Designing an antibody against an MmcQ/YjbR family protein

The target is an MmcQ/YjbR family DNA-binding protein from an Actinomycetota bacterium.

Target sequence: MVSWSEVEGIIATFRTCVPVAGDRREWCVNKKAIAWDRPLSQRDLKALGDQAPRGEVMAVHLPDVMIRDAWVQTVPGPCFVSPHFANYPAVLVDLEKADLQLVTELLNESYEYLLTR

Starting antibody Fv, numbered sequentially along each chain: VH: EVQLVQSGAEVKKPGASVKVSCEASGYTFTSHFLNWVRQATGQGPEWMGWMHPKSGNTGYAQKFQGRVTLTGDTSISTAYMELSSLRSEDTAVYYCARDPGFRPDDDEEPEDLWGRGTLVTVSS VL: DIVMTQSPSILSASVGDRVTITCRASQTVWDVLAWYQQKPAEAPKLLIYKADNLQSGVPSRFSGSGSGTEFTLTISSLQPDDFGIYYCQQHFDSPENFGQGTKVEIK

The two are predicted to dock like this:
């Protein structure tokens, strides 16, 4: 289980990463979102069925869909995708199932990618 | 209440520089990206770059790289666009606009906020 | 750079007509596209955000559709107040370019 405070702690180590104003948590590197609070919609819940996470969900921007799919295949519990999200280069993270090492690795990969863009 | 107030019109000679100000009020200046956009008479808008007031980070369209500088002063909630080595082709209305903050897979309605524009005329 | 191309450049129509403006991106911008209306001597005004979402306060005769590289703005029944120039802008990647514009004139 990873809290939003722990996510914020990791992001604070990223020198160019800034929070963005809004109703939900969002952080950007060079105007591109690295991570954001992404609650599941009713459409997502219907598609995922009984396996849908009930807790907090974070989206993390990744370099491409292939890399996103590799994360989902390697860490299928905490990392997932919904049909509406399938074509975006981002992974959904069930923060209840995630651990701090996983979240740190995901955010570092996203940050390294976004720094070079 | 929420607004971006820009400095007044400028007349410049070729080779000079211009600095346009954009004062924010009614919202938290440091929490939003700002875009700068210019528009020559009879033409479409042209995106120049972005600036984040808290970090001071910027990104510029390649066309303006080396001539434009975007800055901010958080103590007075004011952003600045400076354009150097002016030419007659730089004659345009210059706008500051708050970035709408669009994300993939997020349909939250943005706040549409633009300054009224600053006419910069470059003539010999 | 992602190039945004609008068509037509000028559109003449009568009050009550259905009009359609198209915008094509040279690369995918997903759905991160906005439509603006501009009146003389004013800043652009946001009509449609994220390709197909109507901004609050904009009349329901305006609608947007499309994703990826092809987008449309439709005015279902043109009104006298709808004169002006319409622009698309992509917000996906820098530079966040606009289309060249479509001028809507009353016939």
């Amino acid at each position: 289980m990873v809290s939003w405070s722990e996510v914020e702690g990791i992001i604070a180590t990223f020198r160019t990463c800034v929070p963005v104003a809004g109703d939900r948590r969002e952080w950007c590197v060079n105007k591109k979102a690295i991570a954001w609070d992404r609650p599941l919609s009713q459409r997502d819940l219907k598609a995922l069925g009984d396996q849908a996470p009930r807790g907090e969900v974070m989206a993390v921007h990744l370099p491409d869909v292939m890399i996103r799919d590799a994360w989902v295949q390697t860490v299928p519990g905490p990392c997932f995708v919904s049909p509406h999200f399938a074509n975006y280069p981002a992974v959904l993270v069930d923060l209840e199932k995630a651990d701090l090492q996983l979240v740190t690795e995901l955010l570092n990969e996203s940050y390294e990618y976004l720094l070079t863009r | 209440e929420v607004q971006l107030v820009q400095s007044g019109a400028e007349v410049k000679k070729p080779g000079a520089s211009v600095k346009v100000s954009c004062e924010a009020s009614g919202y938290t200046f440091t929490s939003h990206f700002l875009n700068w956009v210019r528009q020559a008479t009879g033409q479409g808008p042209e995106w120049m770059g972005w600036m984040h007031p808290k970090s001071g980070n910027t990104g510029y369209a390649q066309k303006f790289q080396g001539r434009v500088t975007l800055t901010g002063d958080t103590s007075i909630s004011t952003a600045y666009m400076e354009l150097s080595s002016l030419r007659s082709e730089d004659t345009a209305v210059y706008y500051c606009a708050r970035d709408p903050g669009f994300r993939p897979d997020d349909d939250e309605e943005p706040e549409d906020l633009w300054g009224r524009g600053t006419l910069v005329t470059v003539s010999s | 750079d992602i190039v945004m191309t609008q068509s037509p450049s000028i559109l003449s129509a009568s009050v009550g007509d259905r009009v359609t403006i198209t915008c094509r991106a040279s690369q995918t911008v997903w759905d991160v596209l906005a439509w603006y209306q501009q009146k003389p001597a004013e800043a652009p005004k946001l009509l449609i955000y994220k390709a197909d979402n109507l901004q609050s306060g904009v009349p329901s005769r305006f609608s947007g559709s499309g994703s990826g590289t092809e987008f449309t703005l439709t005015i279902s029944s043109l009104q006298p107040d709808d004169f002006g120039i319409y622009y698309c802008q992509q917000h996906f990647d820098s530079p966040e370019n606009f289309g060249q514009g479509t001028k809507v004139e009353i016939k």

All structures and binding effects here are computed, not measured, and may be mistaken.

The first round makes the heavy-chain swaps F33L and N35Q. F33 rests against target V18, C28 and K31, and N35 hydrogen-bonds to K31. The variant is predicted to bind far worse, and the starting antibody remains the working design. No reliable bound structure emerges. Removing a flat ring while lengthening a hydrogen-bonding neighbor may spoil the fit around K31.

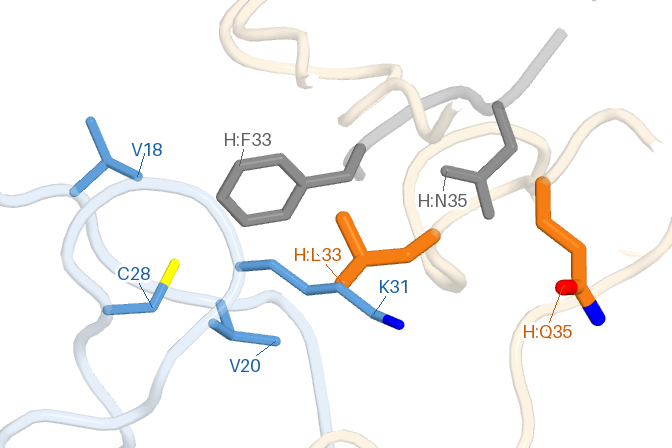
Heavy-chain F33L and N35Q beside target V18, V20, C28 and K31, with old side chains gray, new ones orange and target residues blue. The close-ups each come from a single predicted structure, whose polar contacts are dashed; the text goes by what most predictions agree on, which may be fewer bonds.

The next round pairs heavy-chain P104G with light-chain F92M. P104 lies against target Y88, and the backbone of F92 hydrogen-bonds to target K32. The model suggests higher affinity than before, so both swaps join the working design. M92 keeps the backbone bond, while G104 only grazes target W36 and Y88. Light-chain W30 now reaches target D64, and light-chain D31 trades its hydrogen bond to Y88 for a backbone pairing with target N87. Replacing rigid proline with flexible glycine may let the interface resettle, though methionine could also contribute.

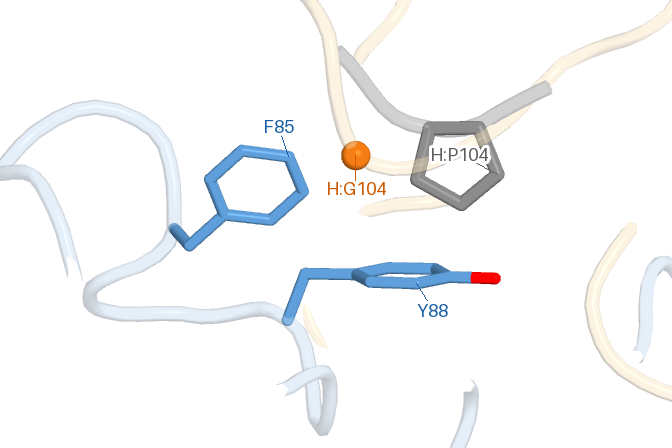
Heavy-chain P104G beside target F85 and Y88.

Consider heavy-chain R103G with light-chain W30Y. R103 forms a salt bridge with target E26, and W30 covers target D64, V65 and P89. The pair is predicted to hurt binding and is dropped. Glycine cannot supply the salt bridge, and Y30 lies against Y88 and P89 without reaching D64 or V65. Light-chain D31 and S67 also lose touch with target N87. Either the missing charge or the smaller ring could be responsible.

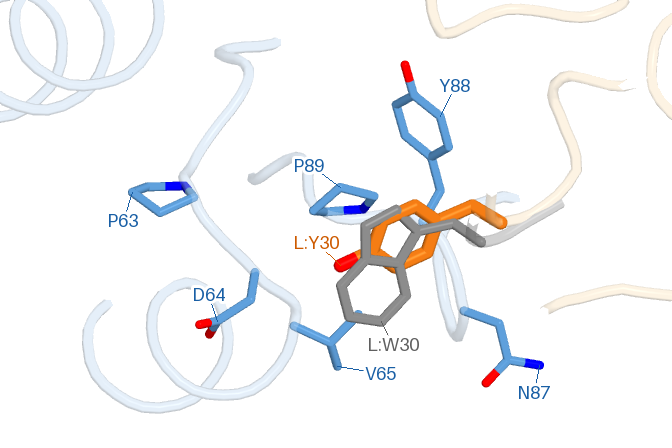
Light-chain W30Y beside target P63, D64, V65, N87, Y88 and P89.

The heavy-chain swaps F33M and S55N follow. F33 now sits against target V20, C28, N30 and K31, whereas S55 has no consistent contact. This variant probably binds far worse, according to the model, and is set aside. Its placement on the target is uncertain. Methionine is hydrophobic but lacks phenylalanine's rigid face, which makes F33M the likelier cause, although S55N is not tested alone.

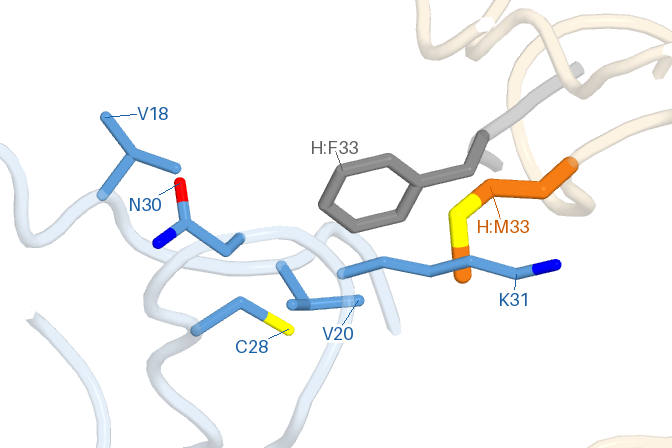
Heavy-chain F33M beside target V18, V20, C28, N30 and K31.

Heavy-chain D99N is then tried with light-chain V32M. D99 lies against target K31 and forms a salt bridge with it, and V32 touches target Y88. The model puts affinity lower than before, so the working design stands. M32 still touches Y88, but N99 has no lasting contact, and small gains elsewhere do not compensate. Asparagine is about the size of aspartate but neutral, which suggests that K31 needs the negative charge.

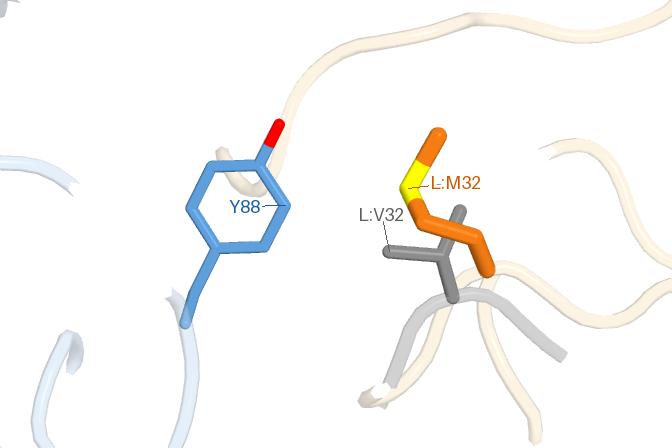
Light-chain V32M beside target Y88.

Now take heavy-chain F33L with light-chain D93F. F33 contacts target V20, C28, N30 and K31, and D93 forms a salt bridge with target R117. The swaps are expected to hurt binding badly, and neither is kept. The model finds no dependable binding position. Leucine at 33 again accompanies a large loss, but replacing an acid with a hydrophobic ring near arginine could be costly too.

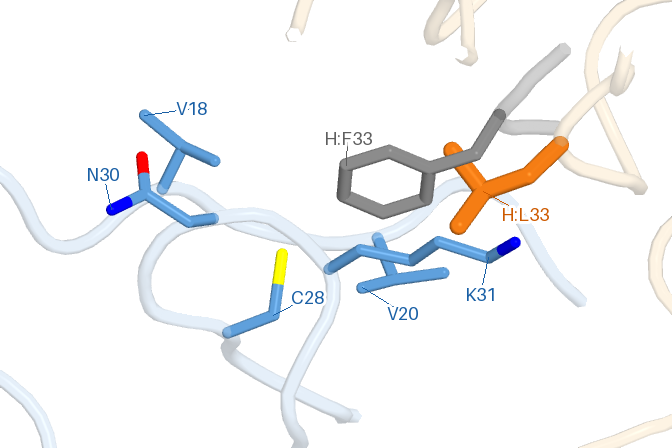
Heavy-chain F33L beside target V18, V20, C28, N30 and K31.

The next round changes two adjacent heavy-chain aspartates, with D105G and D106H. D105 has no regular partner in the working design, and D106 touches target H84. The variant is predicted to bind better and becomes the working design. The backbone of G105 hydrogen-bonds to H84, while H106 hydrogen-bonds to target E26 and lies against it and W36. Light-chain K50 also meets H84. Shedding negative charge probably helps this loop approach the acidic E26, where histidine can donate a hydrogen bond.

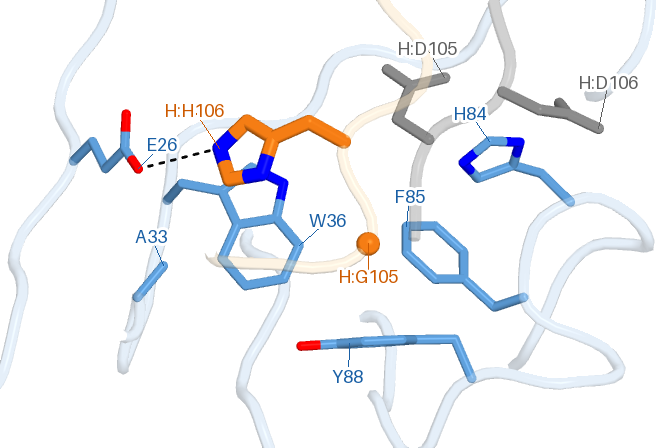
Heavy-chain D105G and D106H beside target E26, A33, W36, H84, F85 and Y88, with the old binder superimposed on the new pose.

Heavy-chain H52Y and E108K come next. Neither old residue holds a steady contact at this stage, though in the starting design E108 lay near the like-charged target D23. The model suggests that affinity rises, and both swaps are carried forward. Y52 rests on target V20 and hydrogen-bonds to the backbone of A21, and K108 forms a salt bridge with D23. Tyrosine's longer reach and the reversed charge each appear to put an idle position to work, though their shares are unknown.

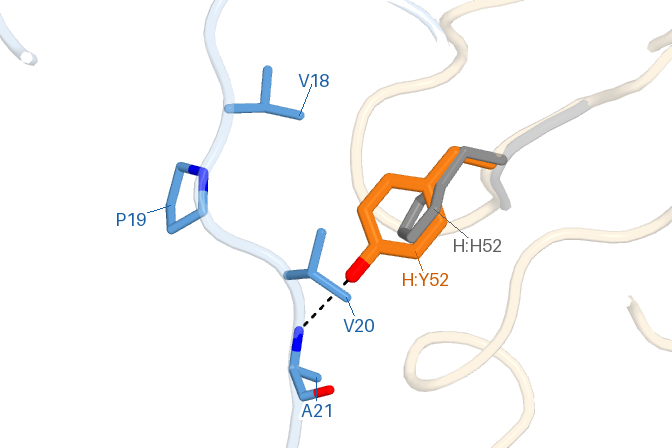
Heavy-chain H52Y beside target V18, P19, V20 and A21.

Turn to heavy-chain F33W and H106D. F33 contacts target V20, C28 and K31, and H106 hydrogen-bonds to target E26. The pair is predicted to weaken binding and is discarded. W33 preserves the contacts of phenylalanine, but D106 loses E26 and merely brushes target H84. Light-chain D93 also loses a salt bridge with target K32. Returning an acid to the neighborhood of E26 is the more evident problem, though tryptophan's bulk may matter.

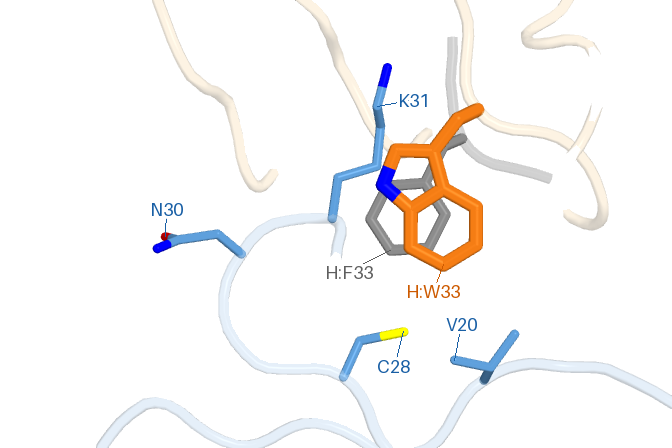
Heavy-chain F33W beside target V20, C28, N30 and K31.

Another round combines heavy-chain G104A with light-chain E96Y. The backbone of G104 now hydrogen-bonds to target Y88, and E96 forms a salt bridge with target K31. The variant is expected to bind far worse and is not adopted. The antibody shifts on the target, and A104 loses the hydrogen bond. Y96 lies against K31 and hydrogen-bonds to the backbone of target N30, but offers no charge. The lost salt bridge, a less flexible loop or both may explain the drop.

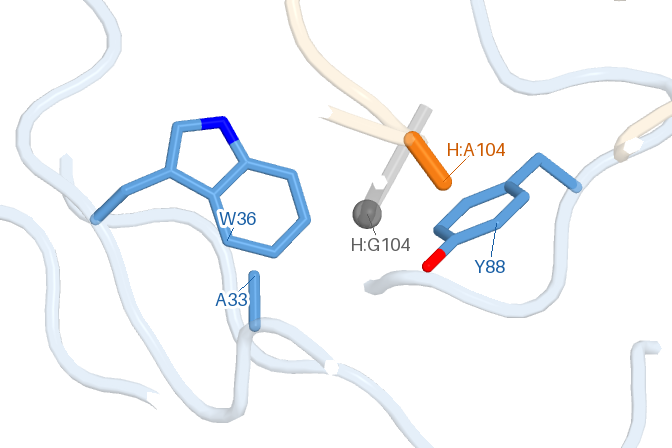
Heavy-chain G104A beside target A33, W36 and Y88.

Heavy-chain Y52S is next paired with heavy-chain G105A. Y52 engages target V20 and A21, and the backbone of G105 hydrogen-bonds to target H84. The computed affinity is lower than before, leaving the working design unchanged. S52 makes no stable contact, and heavy-chain F33 also loses V20. A105 touches target W36 but gives up the bond to H84. Serine is presumably too short to bridge the gap, and alanine may disfavor the loop shape that glycine allows.

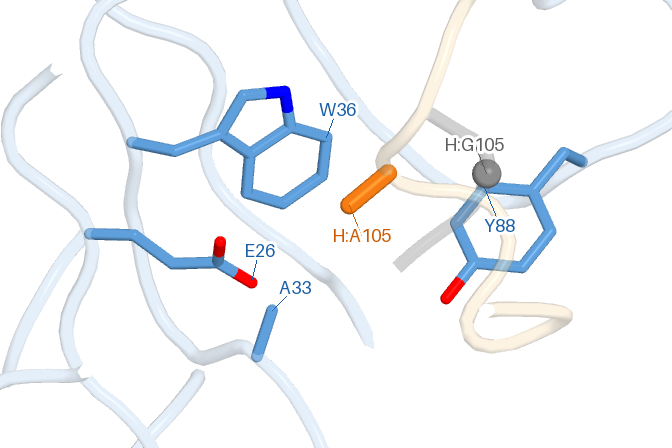
Heavy-chain G105A beside target E26, A33, W36 and Y88.

Consider now heavy-chain W50Q with light-chain D93T. W50 lies against target N30 and K31, and D93 forms salt bridges with target K32 and R117. These swaps are predicted to harm binding greatly and are left behind. No trustworthy complex is obtained. Glutamine probably cannot replace the broad ring beside K31, and threonine has no charge to offer K32 or R117.

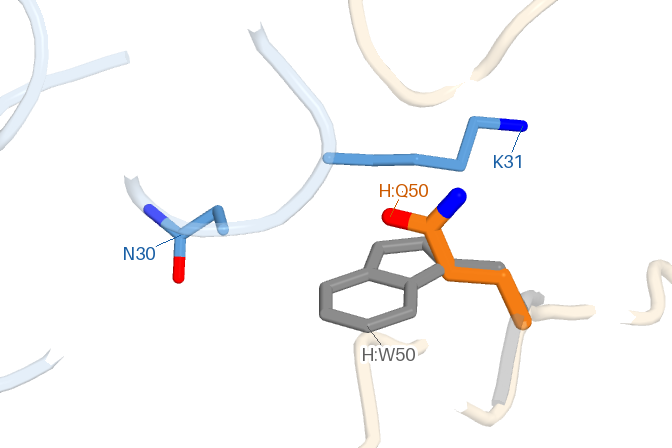
Heavy-chain W50Q beside target N30 and K31, with the variant superimposed on the earlier design's pose.

Heavy-chain D99S and light-chain M92G follow. D99 holds its salt bridge with target K31, and the backbone of M92 hydrogen-bonds to target K32. The model indicates far worse binding, so the working design stays. The variant cannot be placed with confidence. Serine, like asparagine earlier, removes the charge facing K31. Glycine could in principle keep the bond to K32, but may loosen the loop that presents it.

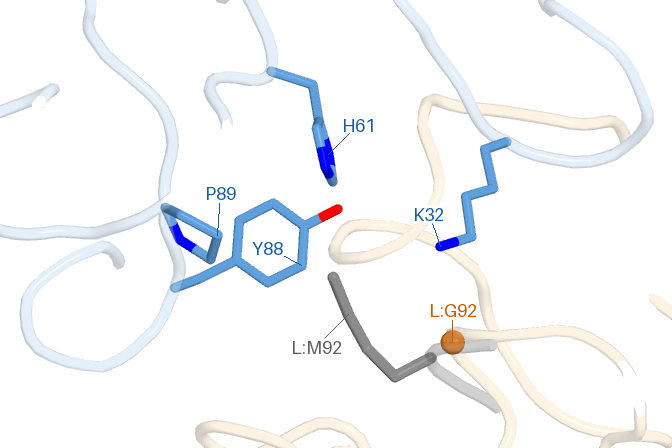
Light-chain M92G beside target K32, H61, Y88 and P89, with the variant superimposed on the earlier design's pose.

The heavy-chain swaps R103K and G104R move arginine one place along its loop. R103 forms the salt bridge with target E26, and the backbone of G104 bonds to target Y88. The model suggests that affinity falls, and the swaps are rejected. The residues exchange roles: R104 pairs with E26 and touches target A33, while the backbone of K103 bonds to Y88. However, K103 sits near the positive K31 of the target, and this repulsion may outweigh the rescued contacts.

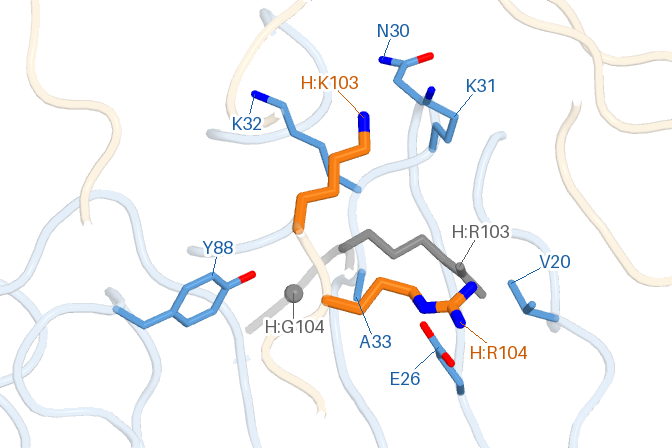
Heavy-chain R103K and G104R beside target V20, E26, N30, K31, K32, A33 and Y88.

The best design overall carries heavy-chain H52Y, P104G, D105G, D106H and E108K, plus light-chain F92M. It has a confidently modelled interface and is predicted to bind far better than the starting antibody.

Final sequence: VH: EVQLVQSGAEVKKPGASVKVSCEASGYTFTSHFLNWVRQATGQGPEWMGWMYPKSGNTGYAQKFQGRVTLTGDTSISTAYMELSSLRSEDTAVYYCARDPGFRGGHDKEPEDLWGRGTLVTVSS VL: DIVMTQSPSILSASVGDRVTITCRASQTVWDVLAWYQQKPAEAPKLLIYKADNLQSGVPSRFSGSGSGTEFTLTISSLQPDDFGIYYCQQHMDSPENFGQGTKVEIK

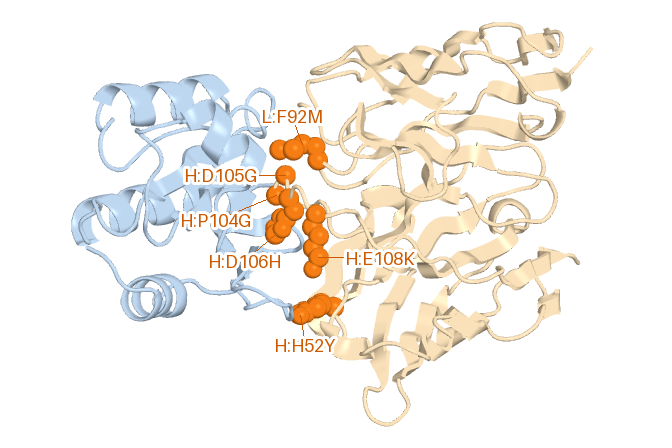
The whole final complex, with the target pale blue, the binder pale orange and side chains that differ from the start as orange spheres.

Because the swaps come in pairs, preferences at single positions remain inferences. The predictions favor surrounding target K31 with aromatic rings at heavy-chain F33 and W50, a hydrogen-bonding amide at heavy-chain N35, and acids at heavy-chain D99 and light-chain E96. Light-chain D93 supplies another acid for target K32 and R117. The target's acidic residues call for the opposite chemistry: heavy-chain R103 and H106 for E26, and heavy-chain K108 for D23.

The predictions also favor glycines at heavy-chain 104 and 105, whose backbones reach target Y88 and H84, and large rings at heavy-chain Y52, against target V20, and light-chain W30, against target D64, V65 and P89. They argue against shrinking these rings, replacing heavy-chain F33 with a nonaromatic residue, neutralizing the acids that face K31 and K32, and placing like charges near K31 or E26.